How does a small protein grip a surface that mixes an exposed strand edge, greasy patches and charged side chains? The strand calls for backbone hydrogen bonds, while each polar group taken out of water needs a new partner. This is the problem posed by the bacterial 3-hydroxyacyl-ACP dehydratase FabZ. Every structure and verdict on binding here comes from computation, not measurement.

The target sequence is: MLFSARVRYLLLDRITRLEPPRLATGVKCVSLSDDTFADHFPGHPVMPGALVIEALAQLGGVLLEASRRAEGQEDVHALLTMIDRARFRRIVRPGDKLELEAEVILAREEGGQVRGKAQVDGEVVATAELGFAFTRVTNPKVLARRREVLDVWLTGAAEEP

The starting minibinder, 63 residues long, is: DPNEEIRTVYTFELPGGGTMTIEVVKKGDETNLRITGDPKEMPDEVLRMALEKIREVLWIAFN

Predicted structure:
Amino acid sequence: MLFSARVRYLLLDRITRLEPPRLATGVKCVSLSDDTFADHFPGHPVMPGALVIEALAQLGGVLLEASRRAEGQEDVHALLTMIDRARFRRIVRPGDKLELEAEVILAREEGGQVRGKAQVDGEVVATAELGFAFTRVTNPKVLARRREVLDVWLTGAAEEP
Amino acid sequence: DPNEEIRTVYTFELPGGGTMTIEVVKKGDETNLRITGDPKEMPDEVLRMALEKIREVLWIAFN
């Protein structure tokens, strides 16, 4: 879920590059203290593939929405509608830093698609293509909360050496 | 059989009318997912429930 006022799963820690209409990158630092590990294999904590996919979807949605804002469409949300060829190559564990990349492969008025890739230490751990449909959000509190979340994610963006 | 295709379909009714369908197809080491729906409006309640259902299906499909 992207930009909800009551999001319990912010699966991005930062967006490190946001270059609409083509590319975004971000990170998720996987912590043993994350609540998801209490129930996902006691003694052998692993990050669920579902959360890796959702992290990529949050990044891809932000990228597509930023492309629409650059064209003057500021109240559009990208909603996930498709996952193609999702593959997981390596288990993600506490202590890993997921490096996430979304690259636009299709952009249209009604939606878009990105190619998503997650890496740990330069090795690919997951790939997928993610499709989105655009919808309008009319509630000003939702729009304001969304701007707040995006501001947190963008802290430090484009300041890397 | 690595060529065997496993299809699962989830259908949810949305607040205020309309439905959402999530189809998951697994073949080999690849998972494909399609989300379709036709809500009449997308107020916060409808959006929140749709996203919660998507997360539930993602949890099942990718774990």

The binder's third strand pairs with the target backbone at T81, I83 and A86, and its helix lies across the neighbouring surface. Each mutant is made from the best design so far, the incumbent, and compared with it.

What does the double substitution L33I/W59A do? Predicted affinity rises, and this mutant becomes the incumbent. On the binder's strand, isoleucine keeps leucine's backbone hydrogen bond and packing with target I83. On the helix, alanine gives up tryptophan's contacts with target H40 and P48 and only grazes A50. Meanwhile binder L58 reaches target I83, and binder T31 gains a backbone bond to target R85. Removing the bulky ring may let the binder settle closer, but neither substitution is tested alone.

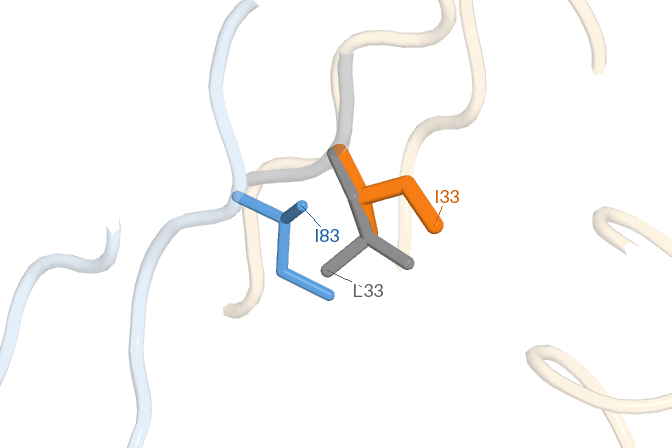
L33I is shown beside target I83, with the old side chain gray, the new one orange and target residues blue, as in all the close-ups. In every panel, a dashed line is a polar contact in that particular model; the text follows the consensus of the predictions, so the two can differ.

How does N32K/R55H fare? The modelled interaction gets weaker. Lysine on the strand rests against target D84 but lacks asparagine's hydrogen bond to the target R85 backbone. Histidine on the helix offers target E54 a hydrogen bond where arginine makes a salt bridge. Binder R34 also loses target M82 and its salt bridge to D84, so the cost could come from either site.

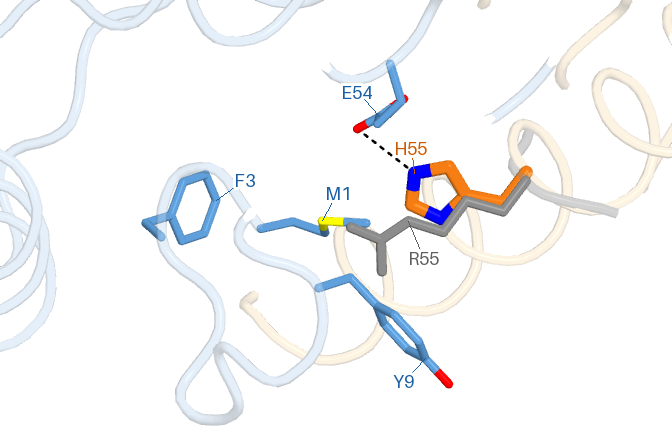
R55H is shown with target M1, F3, Y9 and E54.

What if D44E lengthens an acid on the helix? The substitution is predicted to be neutral, and the incumbent stays. Aspartate only skims target N139 and V142, whereas glutamate lies against V142 and forms a salt bridge with target R145. Perhaps that ion pair only repays the cost of ordering a longer side chain and displacing its water.

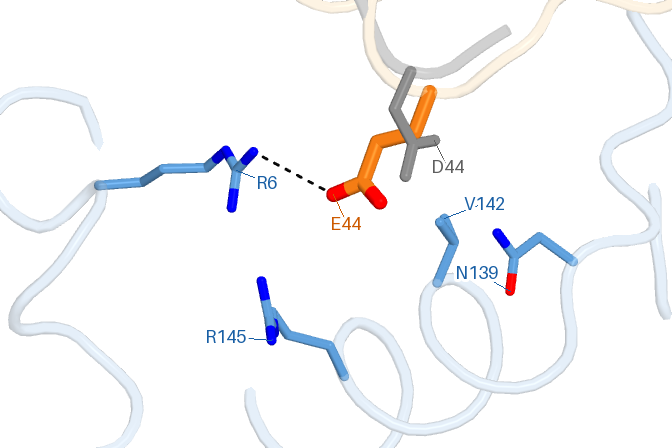
D44E is shown with target R6, N139, V142 and R145.

What follows from I35S, on the pairing strand? Predicted affinity falls. Isoleucine nestles against target L80 and T81 while its backbone bonds to T81; serine retains only a faint touch on T81. A branched hydrophobic side chain probably serves twice here, covering the target and favoring the extended backbone needed for pairing.

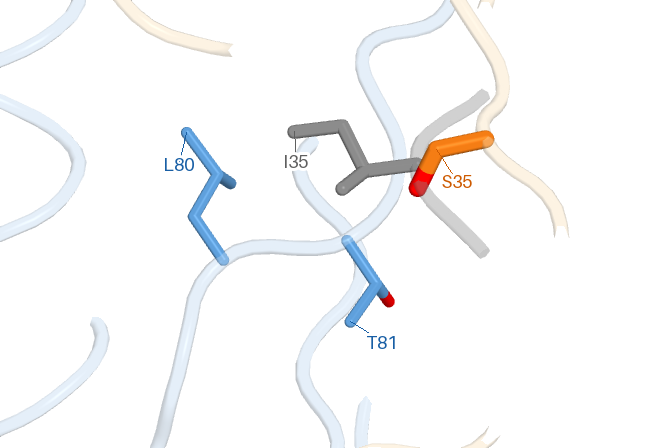
I35S is shown with target L80 and T81.

Does D29Y, in the loop before that strand, make a difference? Predicted affinity is about the same, and the substitution is not kept. Aspartate forms a salt bridge with target R87, while tyrosine merely brushes A86 and R87. This particular ion pair therefore seems dispensable.

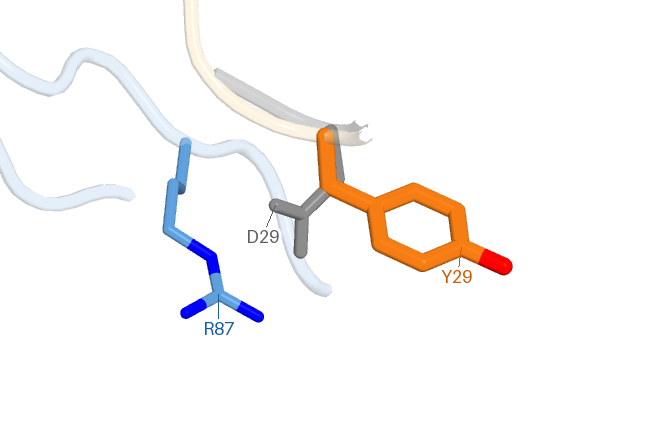
D29Y is shown with target R87.

And how does I35K compare with the incumbent? It is predicted to be deleterious. Lysine preserves the backbone bond and packing with target T81, but contact with target L80 disappears, and binder L58 leaves target I83. Serine and lysine both give up L80, which suggests that hydrophobic cover there matters beyond strand pairing alone.

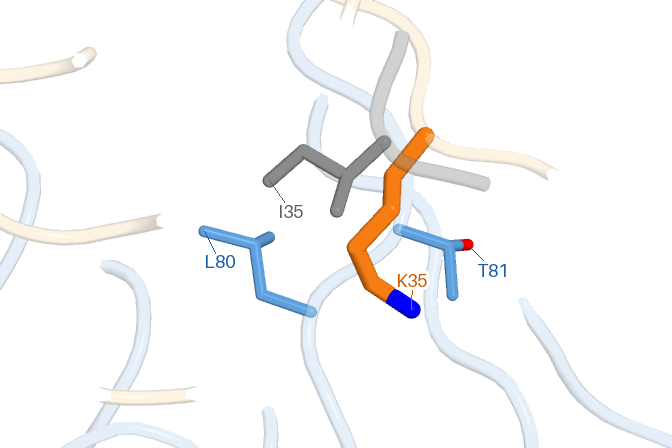
I35K is shown with target L80 and T81.

What happens when E30W/M42Y introduces two aromatic rings? The modelled interaction gets much weaker. In the incumbent, E30 on the strand lies against target R85 and R87, and M42 in a loop has only glancing contact with target L79. The mutant cannot be placed reliably on the target, so its contacts are unknown. Removing an acid beside arginines is a plausible cost, but the tyrosine could also be responsible.

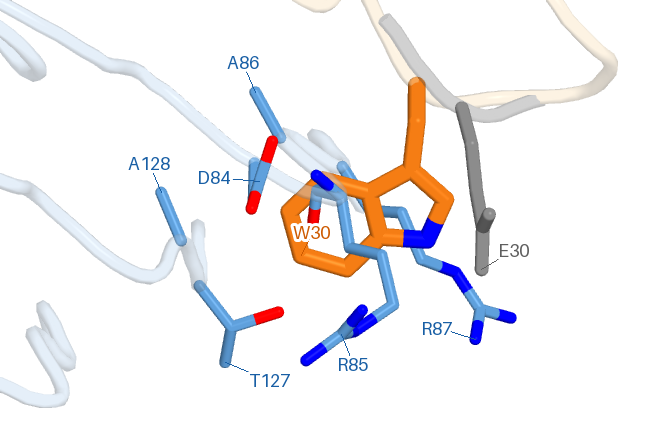
E30W, with the mutant laid onto the incumbent's pose, is shown with target D84, R85, A86, R87, T127 and A128.

What comes of reversing a charge on the helix with R48E? The substitution is predicted to be beneficial and is carried forward. Arginine scarcely reaches target M1, whereas glutamate forms a salt bridge with target R6. The likely reason is charge complementarity, since this part of the helix faces a basic residue in the target's N-terminal segment.

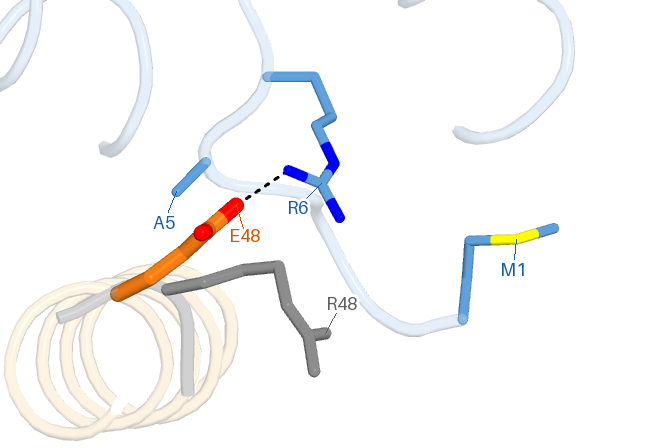
R48E is shown with target M1, A5 and R6.

Does trimming a strand side chain with I33V matter? Predicted affinity holds about level, and isoleucine stays. Valine makes the same backbone bond and still rests on target I83, so the extra carbon appears to contribute little.

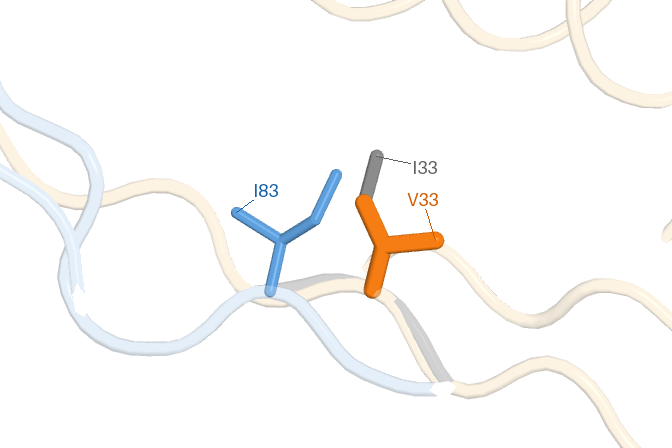
I33V is shown with target I83.

How does the design respond to R55P? Its modelled interaction weakens. Arginine lies against target F3 and forms a salt bridge with target E54, while proline keeps only marginal contact with E54. Proline also lacks the amide hydrogen that a helix uses, so distortion may add to the loss of charge. Both this mutant and the one containing R55H give up the salt bridge, which supports a role for it.

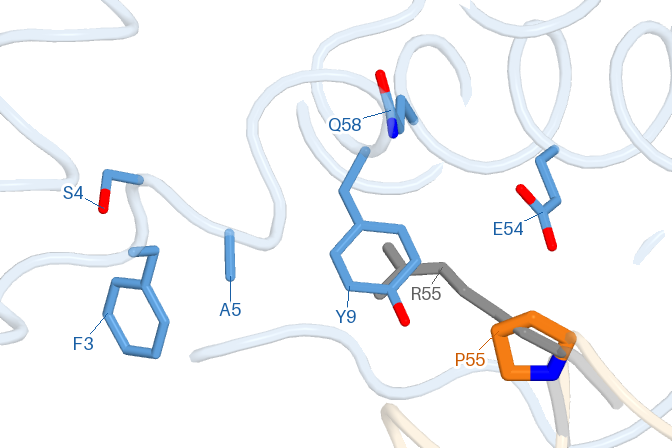
R55P is shown with target F3, S4, A5, Y9, E54 and Q58.

What about N63L, at the binder's C terminus? It is predicted to be neutral and is left behind. Neither the incumbent's asparagine nor the new leucine holds a lasting contact with the target, so the added hydrophobic surface apparently has nothing to cover.

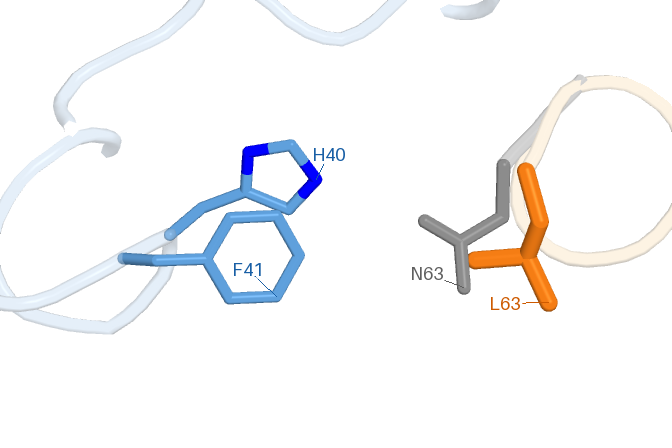
N63L is shown with target H40 and F41.

What does a much larger strand residue do in I33W? The modelled interaction is essentially unchanged, so the incumbent stands. Tryptophan keeps the backbone bond to target I83 and spreads across target L80, T81, M82 and I83. However, binder I35 loses target L80, and binder T31 loses its backbone bond to target R85. The ring seems to gain its contacts at its neighbours' expense.

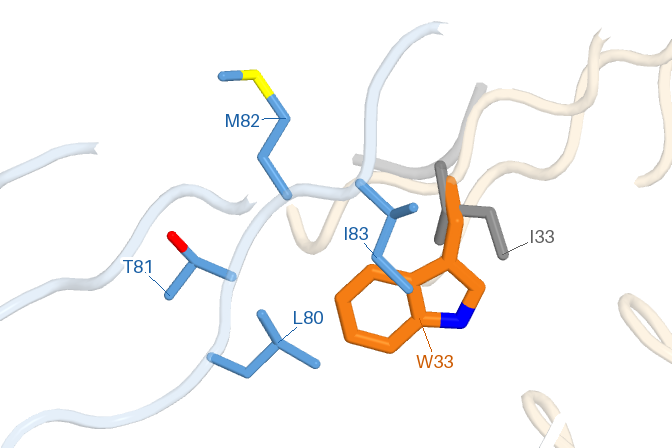
I33W is shown with target L80, T81, M82 and I83.

What happens when L51E puts an acid in place of a helix leucine? Predicted affinity rises sharply, giving a new incumbent. In the previous one, leucine has no persistent target contact. Glutamate fits against target M1, F3 and L79, and hydrogen bonds to target H77 and the backbone of L2 and F3. Binder D44 and L47 also come to rest on target F3. A carboxylate is a good acceptor for backbone amides, and it probably anchors the target's N-terminal segment against the helix.

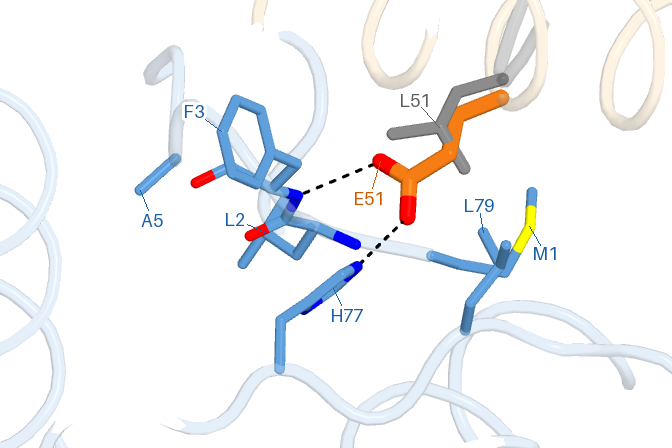
L51E is shown with target M1, L2, F3, A5, H77 and L79.

Where does D44L/E51Q, with two fewer acids on the helix, leave the design? The modelled interaction is far weaker. Leucine trades aspartate's contacts with target F3 and N139 for packing against V142. Glutamine, though close to glutamate in shape, loses the hydrogen bonds to target L2, F3 and H77 and hardly meets F3. This points to a need for the carboxylate at binder position 51, although D44L may share the blame.

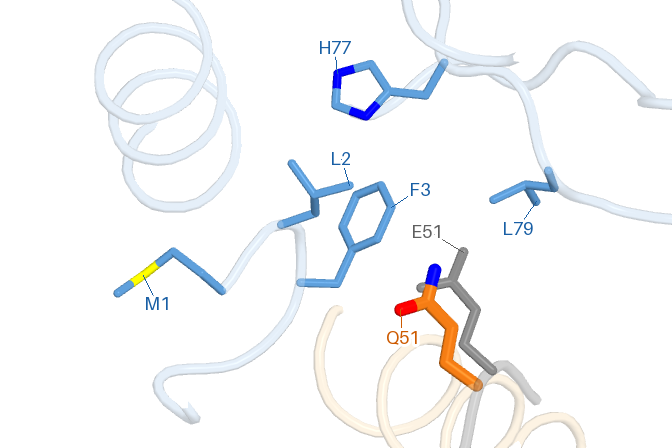
E51Q is shown with target M1, L2, F3, H77 and L79.

What is the effect of the helix pair E48M/F62V? Predicted affinity drops. Methionine moves to target L79, abandoning glutamate's contacts with F3 and S4 and its salt bridge to R6. Phenylalanine fills a pocket formed by target G49, A50, I53, I83, A86 and F88, of which valine reaches only G49 and F88. The binder also shifts on the target. An underfilled pocket and a lost ion pair are both credible causes.

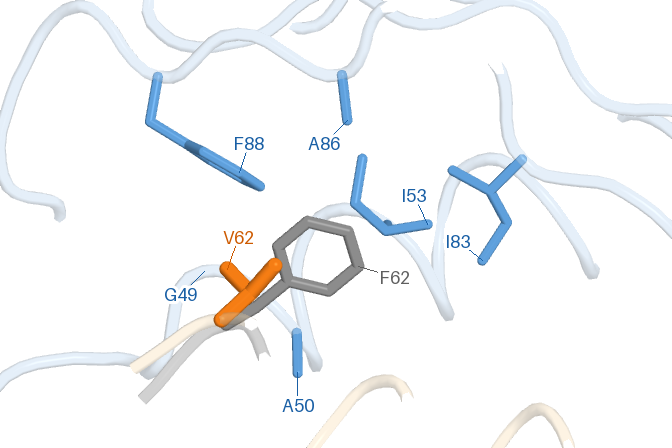
F62V is shown with target G49, A50, I53, I83, A86 and F88.

How does E48Q/I54W, also on the helix, turn out? It is predicted to be strongly deleterious. Glutamine finds no stable partner, so the salt bridge to target R6 goes. Binder I54 touches target M1, but tryptophan lies instead on target L80, T81 and I83. Binder I35 loses L80, and binder D44 and L47 lose target F3. The ring may crowd the strand while the missing charge loosens the target's N terminus, but these effects cannot be separated.

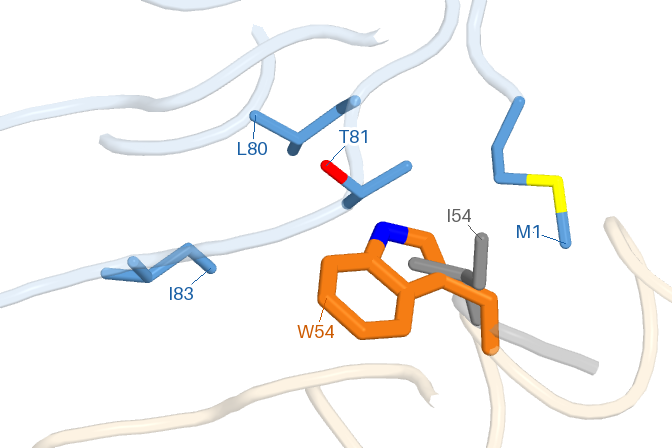
I54W is shown with target M1, L80, T81 and I83.

What does T31R do to the pairing strand? Predicted affinity falls steeply. Arginine keeps threonine's backbone bonds to target R85 and A86, so its own contacts do not explain the result. Elsewhere, binder D29 and E30 stop packing against target R87, and binder L47 leaves target T135. Charge repulsion or the loss of a strand-favoring residue might contribute.

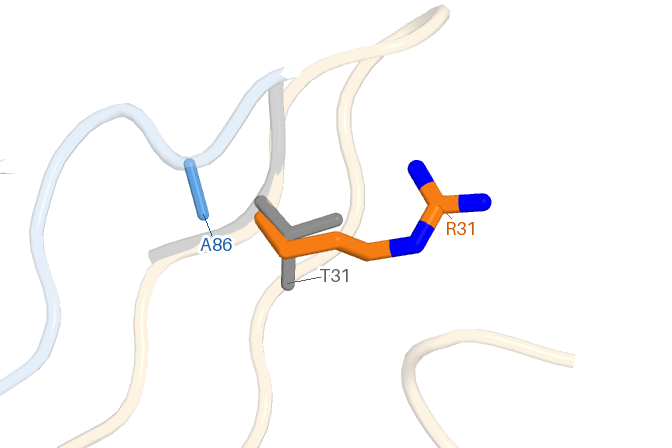
T31R is shown with target A86.

The best design overall is L33I/R48E/L51E/W59A, with predicted affinity far above that of the start and a confidently modelled interface. Its sequence is: DPNEEIRTVYTFELPGGGTMTIEVVKKGDETNIRITGDPKEMPDEVLEMAEEKIREVLAIAFN

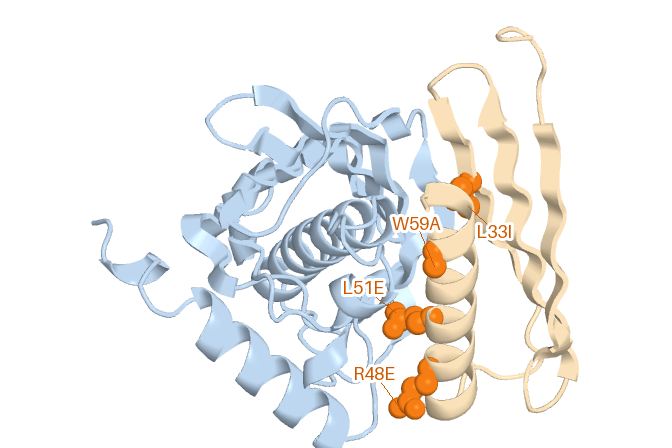
The whole final complex is shown with the target pale blue, the binder pale orange and the side chains of L33I/R48E/L51E/W59A as orange spheres.

So what does this target want from a binder? The predictions favor a strand paired with the target edge from T81 to A86, with threonine at binder position 31 and a branched hydrophobic residue at 35 to cover target L80. Binder position 33 accepts hydrophobic side chains from valine to tryptophan, and the single substitutions tried at 29, 44 and 63 make little difference.

On the helix, they favor glutamate at 51 for the target's N-terminal backbone and H77, glutamate at 48 for target R6, and arginine at 55 for target E54. Phenylalanine at 62, filling the hydrophobic pocket, and a small residue at 59 also appear suitable, although that evidence comes from paired substitutions.

The predictions argue against serine or lysine at binder position 35, arginine at 31 and proline at 55 and, less certainly, against removing the acids at 30, 48 and 51 or putting a bulky ring at 54. An added contact is worth judging by what it displaces as well as by what it touches.